# Side-chain swaps in a minibinder against ribosomal protein mL49

The target is large ribosomal subunit protein mL49 from Schizosaccharomyces pombe.

Target sequence: STIASESLRFHVSRTPSKNLPVYLDYKQRGTKILTLIRKIHGDSNALRLRLISTLKMSPKDVYVNKLTNQVVLKGNHIVTVREWLQDQGF

Starting binder: DKKEIIVILEQLKDEILETGELKVEEIESAVKFLEKSVKADAKDQKKYMKYYKKIKKQFEKAKKDPKKRKKYAKRILKITDKFLKLAKQ

The two are predicted to dock like this:
């Protein structure tokens, strides 16, 4: 790798209850489901790219919300993403 | 699937604890996700539906009486903890 591992460029903090901060939400008008990763510190795009690569998702379905620095996945991936974060060591 | 139910319940709990009260818009989404997840559970739907209905009832009361939102938040937290204990068995 030409840089430090992308997992070293970001960290995801747990909530005060010690839960990984992966949440479901509705897209603005209410019928489309989003999965959100919150409490990201560092390079959120590096997290996004790692998700795309390891979960084999389409790049158009995973994006960074620049205002909140959250990673957003289209659809309901709440269990998969939570387990993935656990497996990544967070 | 109980894994999904657990994550949604933990989301609900964290949303209430972060604010100390019910933020109706955020909690309503979690309550809707919980209903869908409980209805999709084939194995223990009846047990989970009982707890879901308790949460829904308190949430609807909180919507109608904003002055008592803190009281209803405490009730929902207690029900949520019992529901989590059941689902994690």
């Amino acid at each position: 790798s030409t840089i430090a591992s992308e997992s070293l460029r970001f960290h995801v903090s747990r909530t005060p209850s010690k839960n990984l901060p992966v949440y479901l939400d509705y897209k603005q008008r209410g019928t489309k489901i989003l999965t959100l990763i919150r409490k990201i510190h560092g390079d959120s795009n590096a997290l996004r790219l790692r998700l795309i690569s390891t979960l084999k998702m389409s790049p158009k379905d995973v994006y960074v919300n620049k205002l909140t620095n959250q990673v957003v996945l289209k659809g309901n991936h709440i269990v998969t993403v939570r387990e993935w974060l656990q497996d990544q060591g967070f | 699937d109980k894994k999904e139910i657990i994550v949604i319940l933990e989301q609900l709990k964290d949303e209430i604890l972060e604010t100390g009260e019910l933020k109706v818009e955020e909690i309503e989404s979690a309550v809707k996700f919980l209903e869908k997840s409980v209805k999709a559970d084939a194995k223990d739907q009846k047990k989970y539906m009982k707890y879901y209905k308790k949460i829904k009832k308190q949430f609807e009361k909180a919507k109608k009486d904003p002055k008592k939102r803190k009281k209803y938040a405490k009730r929902i937290l207690k029900i949520t903890d019992k529901f989590l204990k059941l689902a994690k068995q």

Every structure and binding effect described here is a computed prediction, not a measurement.

## 1. V7L, D41E, Y52F

Each variant is compared with the reference, the best design so far, initially the starting binder. Binder Val7, in helix 1, rests against target Ile78 and Arg82; binder Asp41 and Tyr52 make no lasting target contact.

Here V7L, D41E and Y52F keep predicted binding about steady, so the reference stays. Leu7 also reaches target Val79, but the added hydrophobic contact brings no evident benefit.

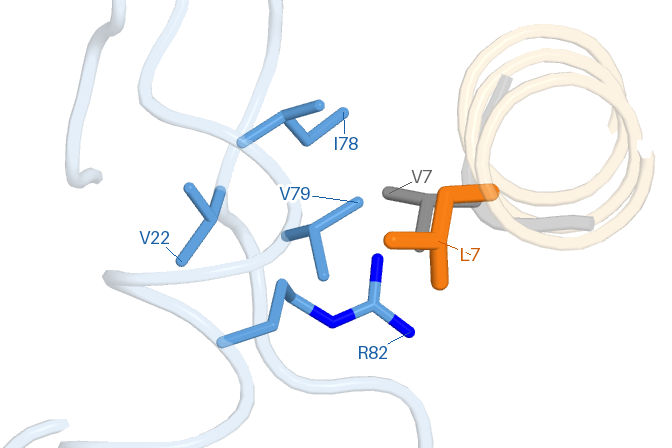
V7L beside target Val22, Ile78, Val79 and Arg82, with the old side chain gray, the new one orange and target residues blue. Dashes in these pictures mark polar contacts in a single prediction; the description keeps to bonds found in a majority of the models.

## 2. L17H, F33Y

Binder Leu17 grazes target Ser17. Binder Phe33, in helix 2, lies against target Leu24, Asp25, Tyr26 and Ile33.

With L17H and F33Y, the modelled complex seems far more loosely bound. His17 hydrogen-bonds to target Ser17, while Tyr33 bonds to target Asn76 and loses Asp25. The new bonds may not repay the cost of stripping water from polar groups, though either swap could be responsible.

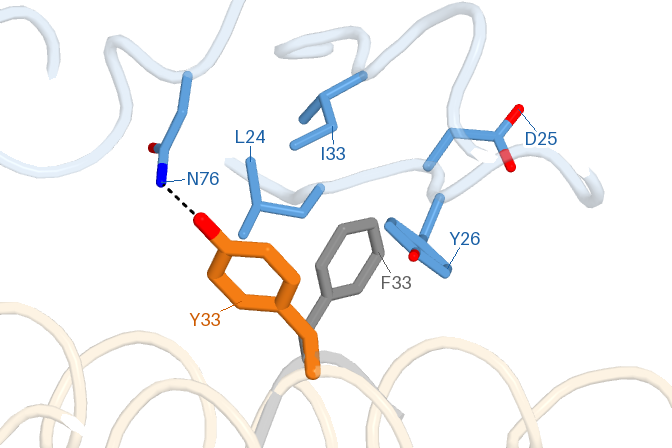
F33Y among target Leu24, Asp25, Tyr26, Ile33 and Asn76.

## 3. I8L, Q11E, E18D

The binder is changed by I8L, Q11E and E18D. Its Ile8 touches target Leu24, its Gln11 meets target Tyr23 and hydrogen-bonds to the Leu24 backbone, and its Glu18 brushes target Tyr23 and Lys39.

What follows for predicted binding is severe impairment, with no reliable placement of the binder. Glutamate lacks glutamine's hydrogen-bond-donating amide, which may matter at position 11, but that swap is not isolated.

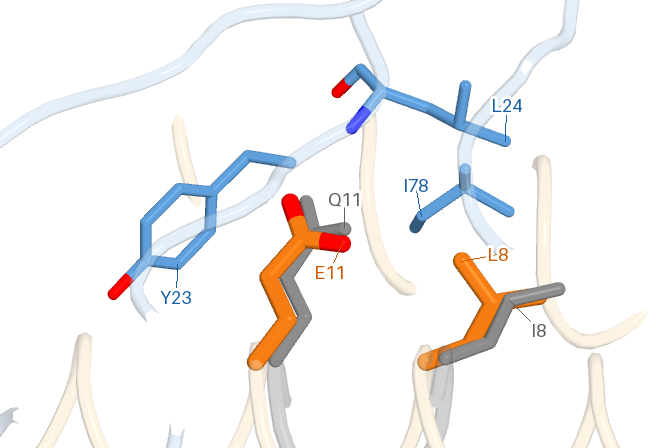
Q11E and I8L near target Tyr23, Leu24 and Ile78.

## 4. Q11M, D14Y, E18Y

Binder Asp14 hydrogen-bonds to Thr15, Ser17 and Asn19 in a target loop. It sits between binder Gln11, with its backbone bond, and the lightly engaged Glu18.

If Q11M, D14Y and E18Y were made, binding would be expected to suffer greatly. The resulting pose is too uncertain to interpret. Replacing compact polar groups with methionine and bulky rings plausibly dismantles the hydrogen-bond network.

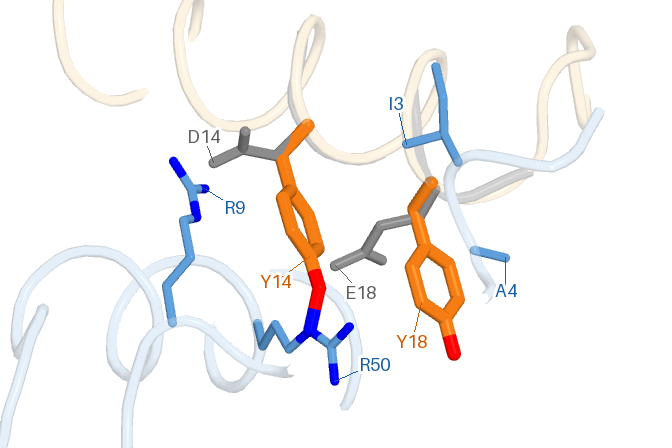
D14Y and E18Y with target Ile3, Ala4, Arg9 and Arg50, the reference binder overlaid on the variant's pose.

## 5. E10Q, K36Q

Binder Glu10 touches target Asn19 and forms a salt bridge with Arg82; binder Lys36 just reaches target Tyr26.

The E10Q, K36Q variant is predicted to bind about as tightly as the reference and is not kept. Gln10 hydrogen-bonds to target Asn19 and Arg82, and Gln36 to target Tyr26. These neutral bonds may offset the lost charge pair.

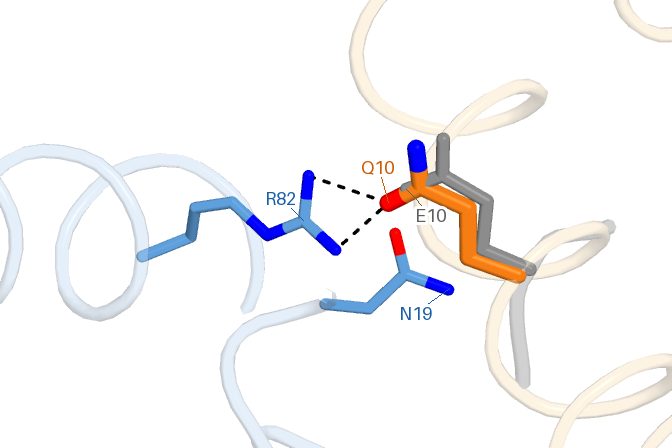
E10Q beside target Asn19 and Arg82.

## 6. S29F, K32V, F33Y

Binder Ser29, Lys32 and Phe33, all in helix 2, gather around target Tyr26.

Here S29F, K32V and F33Y lower predicted binding. Phe29 contacts target Tyr26, Arg29 and Gly30, but Val32 lets go of Tyr26. Binder Tyr33 bonds to the target's Gly30 backbone and again loses Asp25. Tyrosine may suit this site poorly, although the accompanying swaps cloud that inference.

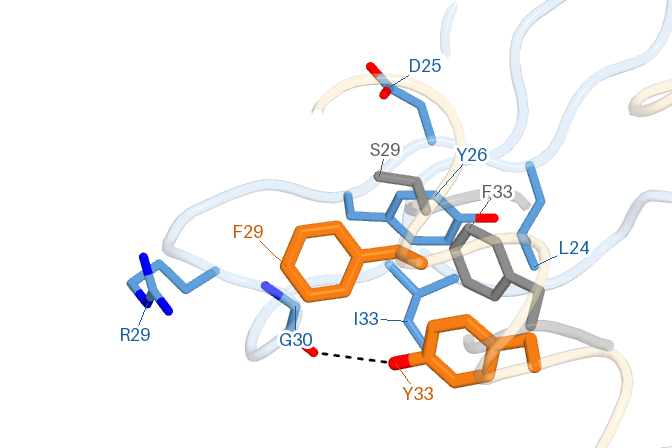
F33Y and S29F with target Leu24, Asp25, Tyr26, Arg29, Gly30 and Ile33.

## 7. E4L, I27V, K71I

Binder Glu4 hydrogen-bonds to target Asn76. Binder Ile27 and Lys71, in helices 2 and 4, have no stable target partner.

With E4L, I27V and K71I, the modelled complex seems more tightly bound, and this variant becomes the reference. Leu4 trades the hydrogen bond for light contact with target Asn76, Ile78 and Val79. Elsewhere, binder Glu15, Glu18 and Ser29 gain contacts with target Tyr23, Pro16 and Asp25, respectively. Leucine may suit its largely nonpolar surroundings, but the credit belongs to the set.

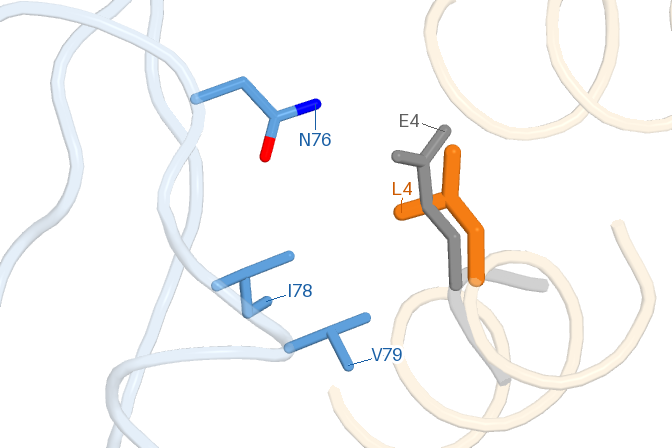
E4L near target Asn76, Ile78 and Val79.

## 8. E10D, F33Y

The binder is changed by E10D and F33Y, altering its salt bridge to target Arg82 and the ring that covers target Leu24 through Tyr26.

The predicted consequence is a large loss of binding, and no trustworthy pose emerges. Aspartate may be too short for the bridge, while suspicion also falls on Tyr33, shared with variants 2 and 6.

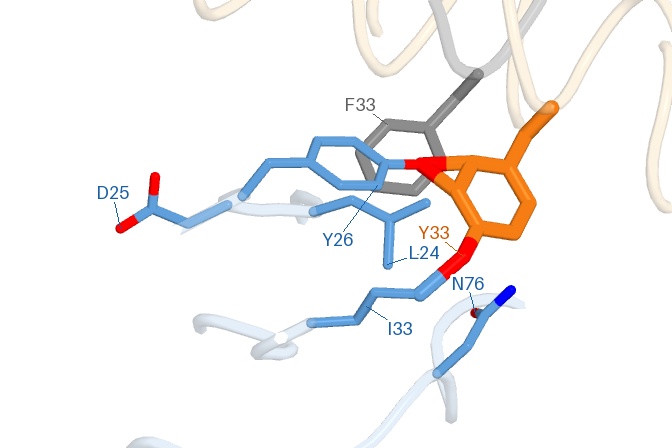
F33Y alongside target Leu24, Asp25, Tyr26, Ile33 and Asn76.

## 9. E10Q, K13Q, D44N

Binder Glu10 pairs with target Arg82, binder Lys13 skims target Ser17, and Asp44 lies in a binder loop without lasting target contact.

If E10Q, K13Q and D44N were made, predicted binding would be essentially untouched, so the reference stands. Gln10 hydrogen-bonds to Arg82, while Gln13 and Asn44 have no steady partner on the target. Position 10 apparently does not need a charge.

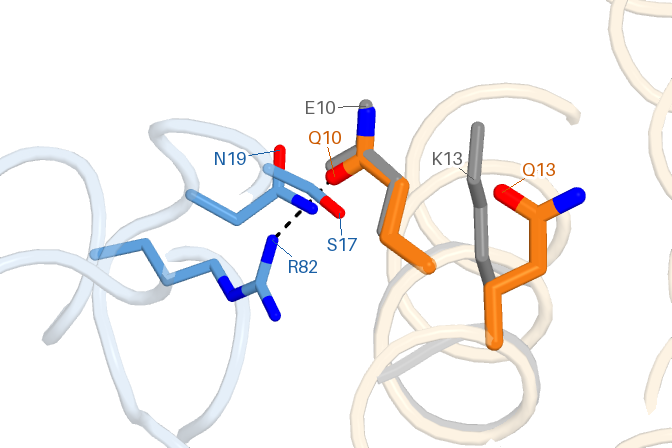
E10Q and K13Q with target Ser17, Asn19 and Arg82.

## 10. V7I, E10Q

Binder Val7 and Glu10 both meet target Arg82, with Val7 also against target Ile78.

The V7I, E10Q variant is computed to bind about as tightly as the reference and is set aside. Ile7 adds target Val79, and Gln10 again hydrogen-bonds to Arg82. As with leucine, extra bulk at position 7 seems to earn nothing.

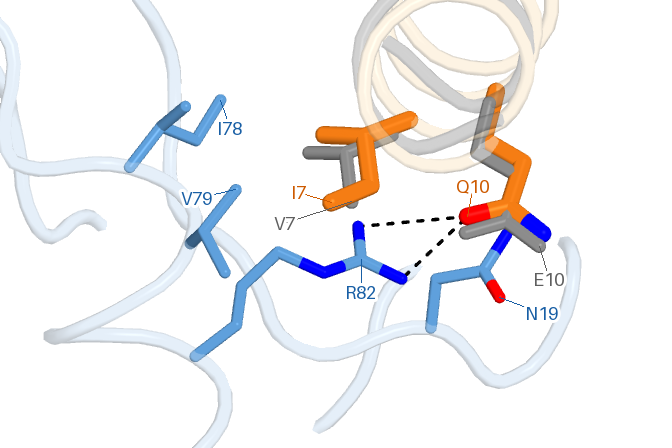
V7I and E10Q beside target Asn19, Ile78, Val79 and Arg82.

## 11. V7A, E10Q

Binder Val7 faces the target helix bearing Ile78 and Arg82, while binder Glu10 spans target Asn19 and Arg82.

Here V7A and E10Q raise predicted binding, and both enter the reference. Ala7 retains valine's partners, and Gln10 replaces the salt bridge with a hydrogen bond. Only position 7 differs from variant 10, so alanine outperforms isoleucine in this setting. A small side chain may let the helices settle together more easily, though the contacts do not show why.

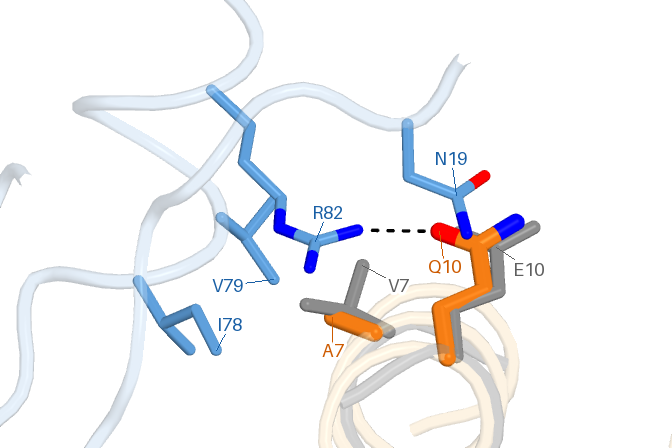
V7A and E10Q beside target Asn19, Ile78, Val79 and Arg82.

## 12. Q11L, K36E

Binder Gln11 bonds to the target's Leu24 backbone, and binder Lys36 now hydrogen-bonds to target Tyr26.

With Q11L and K36E, the modelled complex seems far more loosely bound and has no dependable arrangement. Leucine's side chain cannot hydrogen-bond, a plausible cause given variants 3 and 4, but the charge reversal at position 36 could contribute.

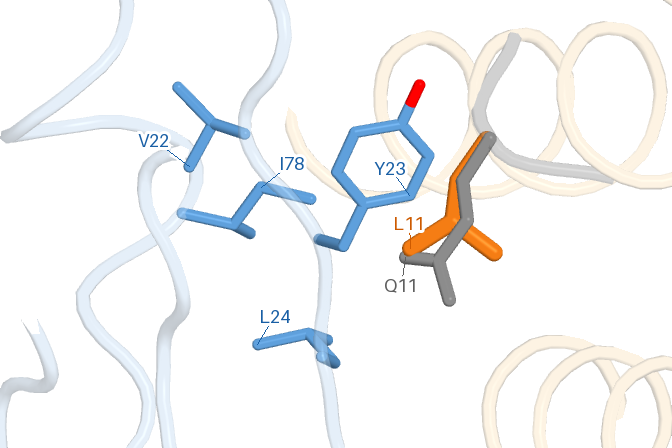
Q11L among target Val22, Tyr23, Leu24 and Ile78.

## 13. A7E, D14E

The binder is changed by A7E and D14E. Its Ala7 nestles against target Ile78 and Arg82, and its Asp14 holds target Thr15, Ser17 and Asn19.

What follows is a steep fall in predicted binding, with the pose unresolved. Glu7 may force a charge against nonpolar surface, and Glu14, though still acidic, may be too long for the target loop.

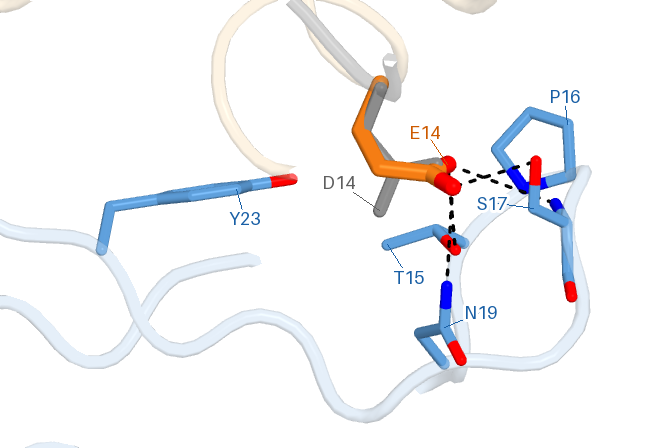
D14E with target Thr15, Pro16, Ser17, Asn19 and Tyr23.

## 14. I8V, E18Q

Binder Ile8 leans on target Leu24, and binder Glu18 now forms a salt bridge with target Arg38.

If I8V and E18Q were made, binding would be expected to change little; neither is kept. Val8 and Gln18 only brush those partners, suggesting that neither original contact is essential.

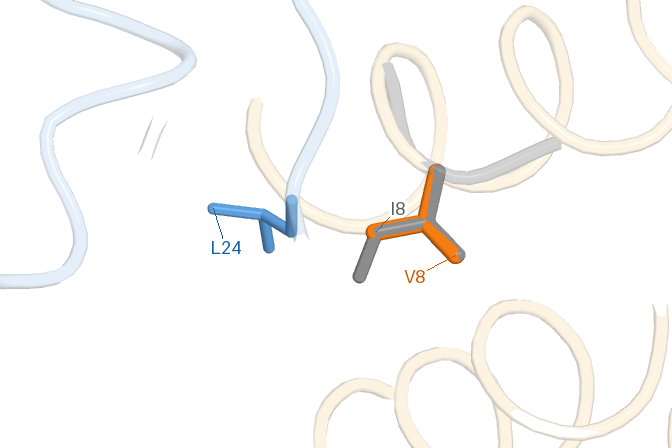
I8V next to target Leu24.

## 15. D14H, E18W, S29N

Binder Asp14 grips the target loop, binder Glu18 pairs with target Arg38, and binder Ser29 bonds to target Asp25 while touching Tyr26.

The D14H, E18W, S29N variant is predicted to bind far less tightly than the reference and cannot be placed reliably. Losing Asp14 is a likely factor, as in variants 4 and 13, although it never changes alone.

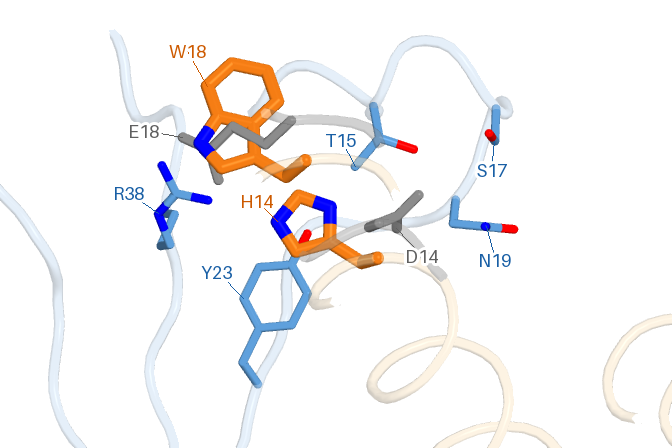
D14H and E18W with target Thr15, Ser17, Asn19, Tyr23 and Arg38.

## 16. L4S, A7V, F33M

Binder Leu4 and Ala7 meet the target helix at Val79 and at Ile78 and Arg82, respectively. Binder Phe33 covers the target strand around Tyr26.

Here L4S, A7V and F33M sharply lower predicted binding, leaving no credible pose. Serine gives up nonpolar surface, valine restores bulk and methionine lacks a flat ring, so both patches may suffer at once.

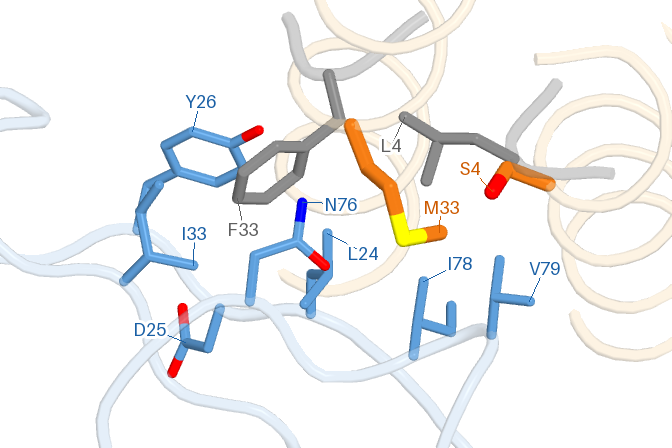
F33M and L4S with target Leu24, Asp25, Tyr26, Ile33, Asn76, Ile78 and Val79.

## 17. K36Q, K53N

Binder Lys36 hydrogen-bonds to target Tyr26; binder Lys53, in helix 3, makes no persistent target contact.

With K36Q and K53N, the modelled complex seems about as tightly bound, and the reference holds. Gln36 preserves the bond, so a neutral polar group appears sufficient.

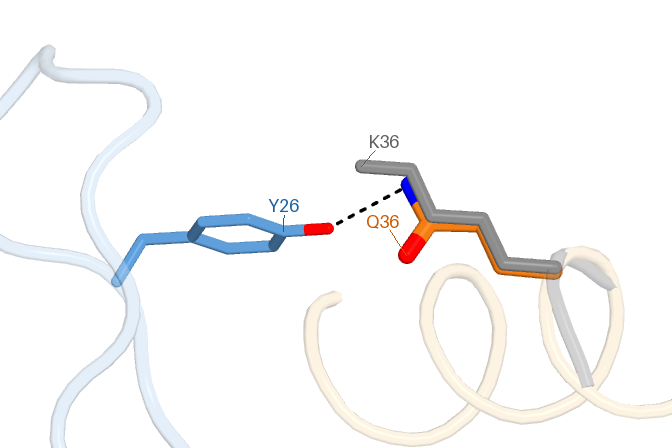
K36Q next to target Tyr26.

## 18. A7V, Q10E, D65N

The binder is changed by A7V and Q10E, restoring its original residues beside target Arg82, and by D65N, at a loop position without steady target contact.

The predicted result is impaired binding. The salt bridge returns, but binder Lys3 and Leu4 lose their packing against target Val79. This fits the idea that alanine helps helix 1 seat itself, without separating the three swaps.

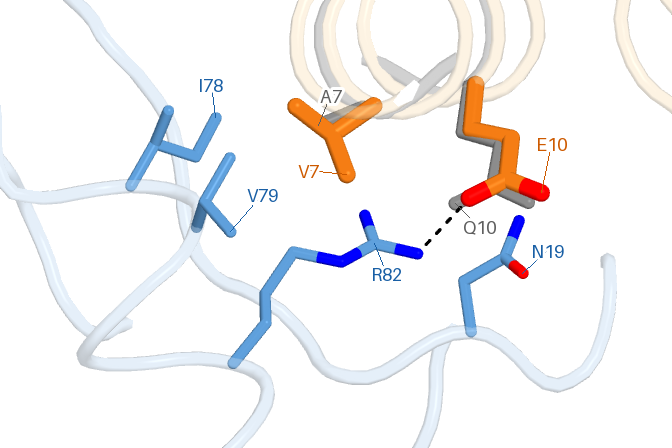
A7V and Q10E beside target Asn19, Ile78, Val79 and Arg82.

## 19. K13Q, D44N, F59Y

Binder Lys13 grazes target Ser17. The binder's Asp44 and its helix 3 residue Phe59 have no lasting target partner.

If K13Q, D44N and F59Y were made, predicted binding would improve, so this variant becomes the reference. None of the new residues steadily touches the target, and the contacts leave the gain unexplained.

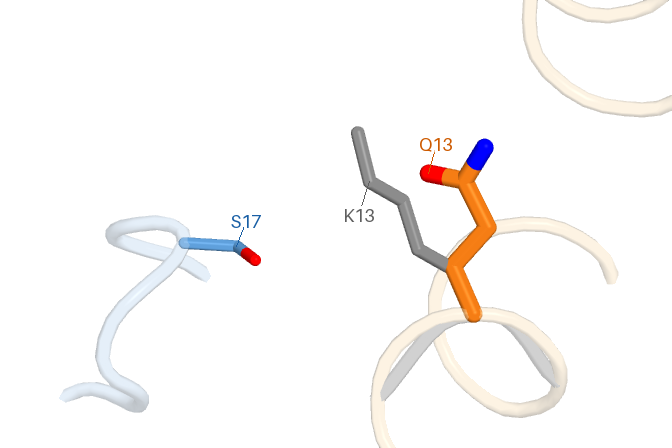
K13Q near target Ser17.

## What the predictions favor

The best design carries E4L, V7A, E10Q, K13Q, I27V, D44N, F59Y and K71I. It is predicted to bind far better than the start, with a confidently modelled interface.

Final binder: DKKLIIAILQQLQDEILETGELKVEEVESAVKFLEKSVKADAKNQKKYMKYYKKIKKQYEKAKKDPKKRKIYAKRILKITDKFLKLAKQ

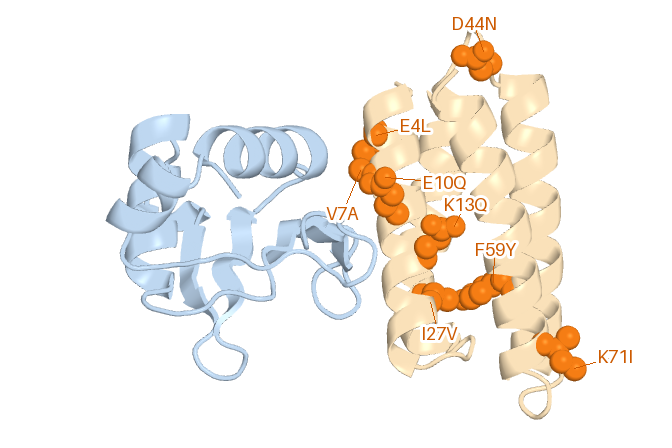
The final complex, with the target pale blue, the binder pale orange and side chains that differ from the start as orange spheres.

Against the target helix, the predictions favor a nonpolar binder Leu4 on target Val79 and a small Ala7 against target Ile78 and Arg82, while binder Lys3 pairs with target Glu83. A neutral Gln10 suffices to engage target Asn19 and Arg82.

In the middle of helix 1, they favor keeping binder Gln11 for the target's Leu24 backbone and binder Asp14 for target Thr15, Ser17 and Asn19. On helix 2, they favor Phe33 over target Leu24, Tyr26 and Ile33, supported by binder Ser29 at target Asp25, and by binder Lys32 and a lysine or glutamine at position 36 around target Tyr26.

The predictions argue against replacing binder Gln11, Asp14 or Phe33, even with close relatives: every such variant fares worse, though always alongside other swaps. They also give no reason to add bulk at position 7, or to assume that an extra contact will improve predicted binding.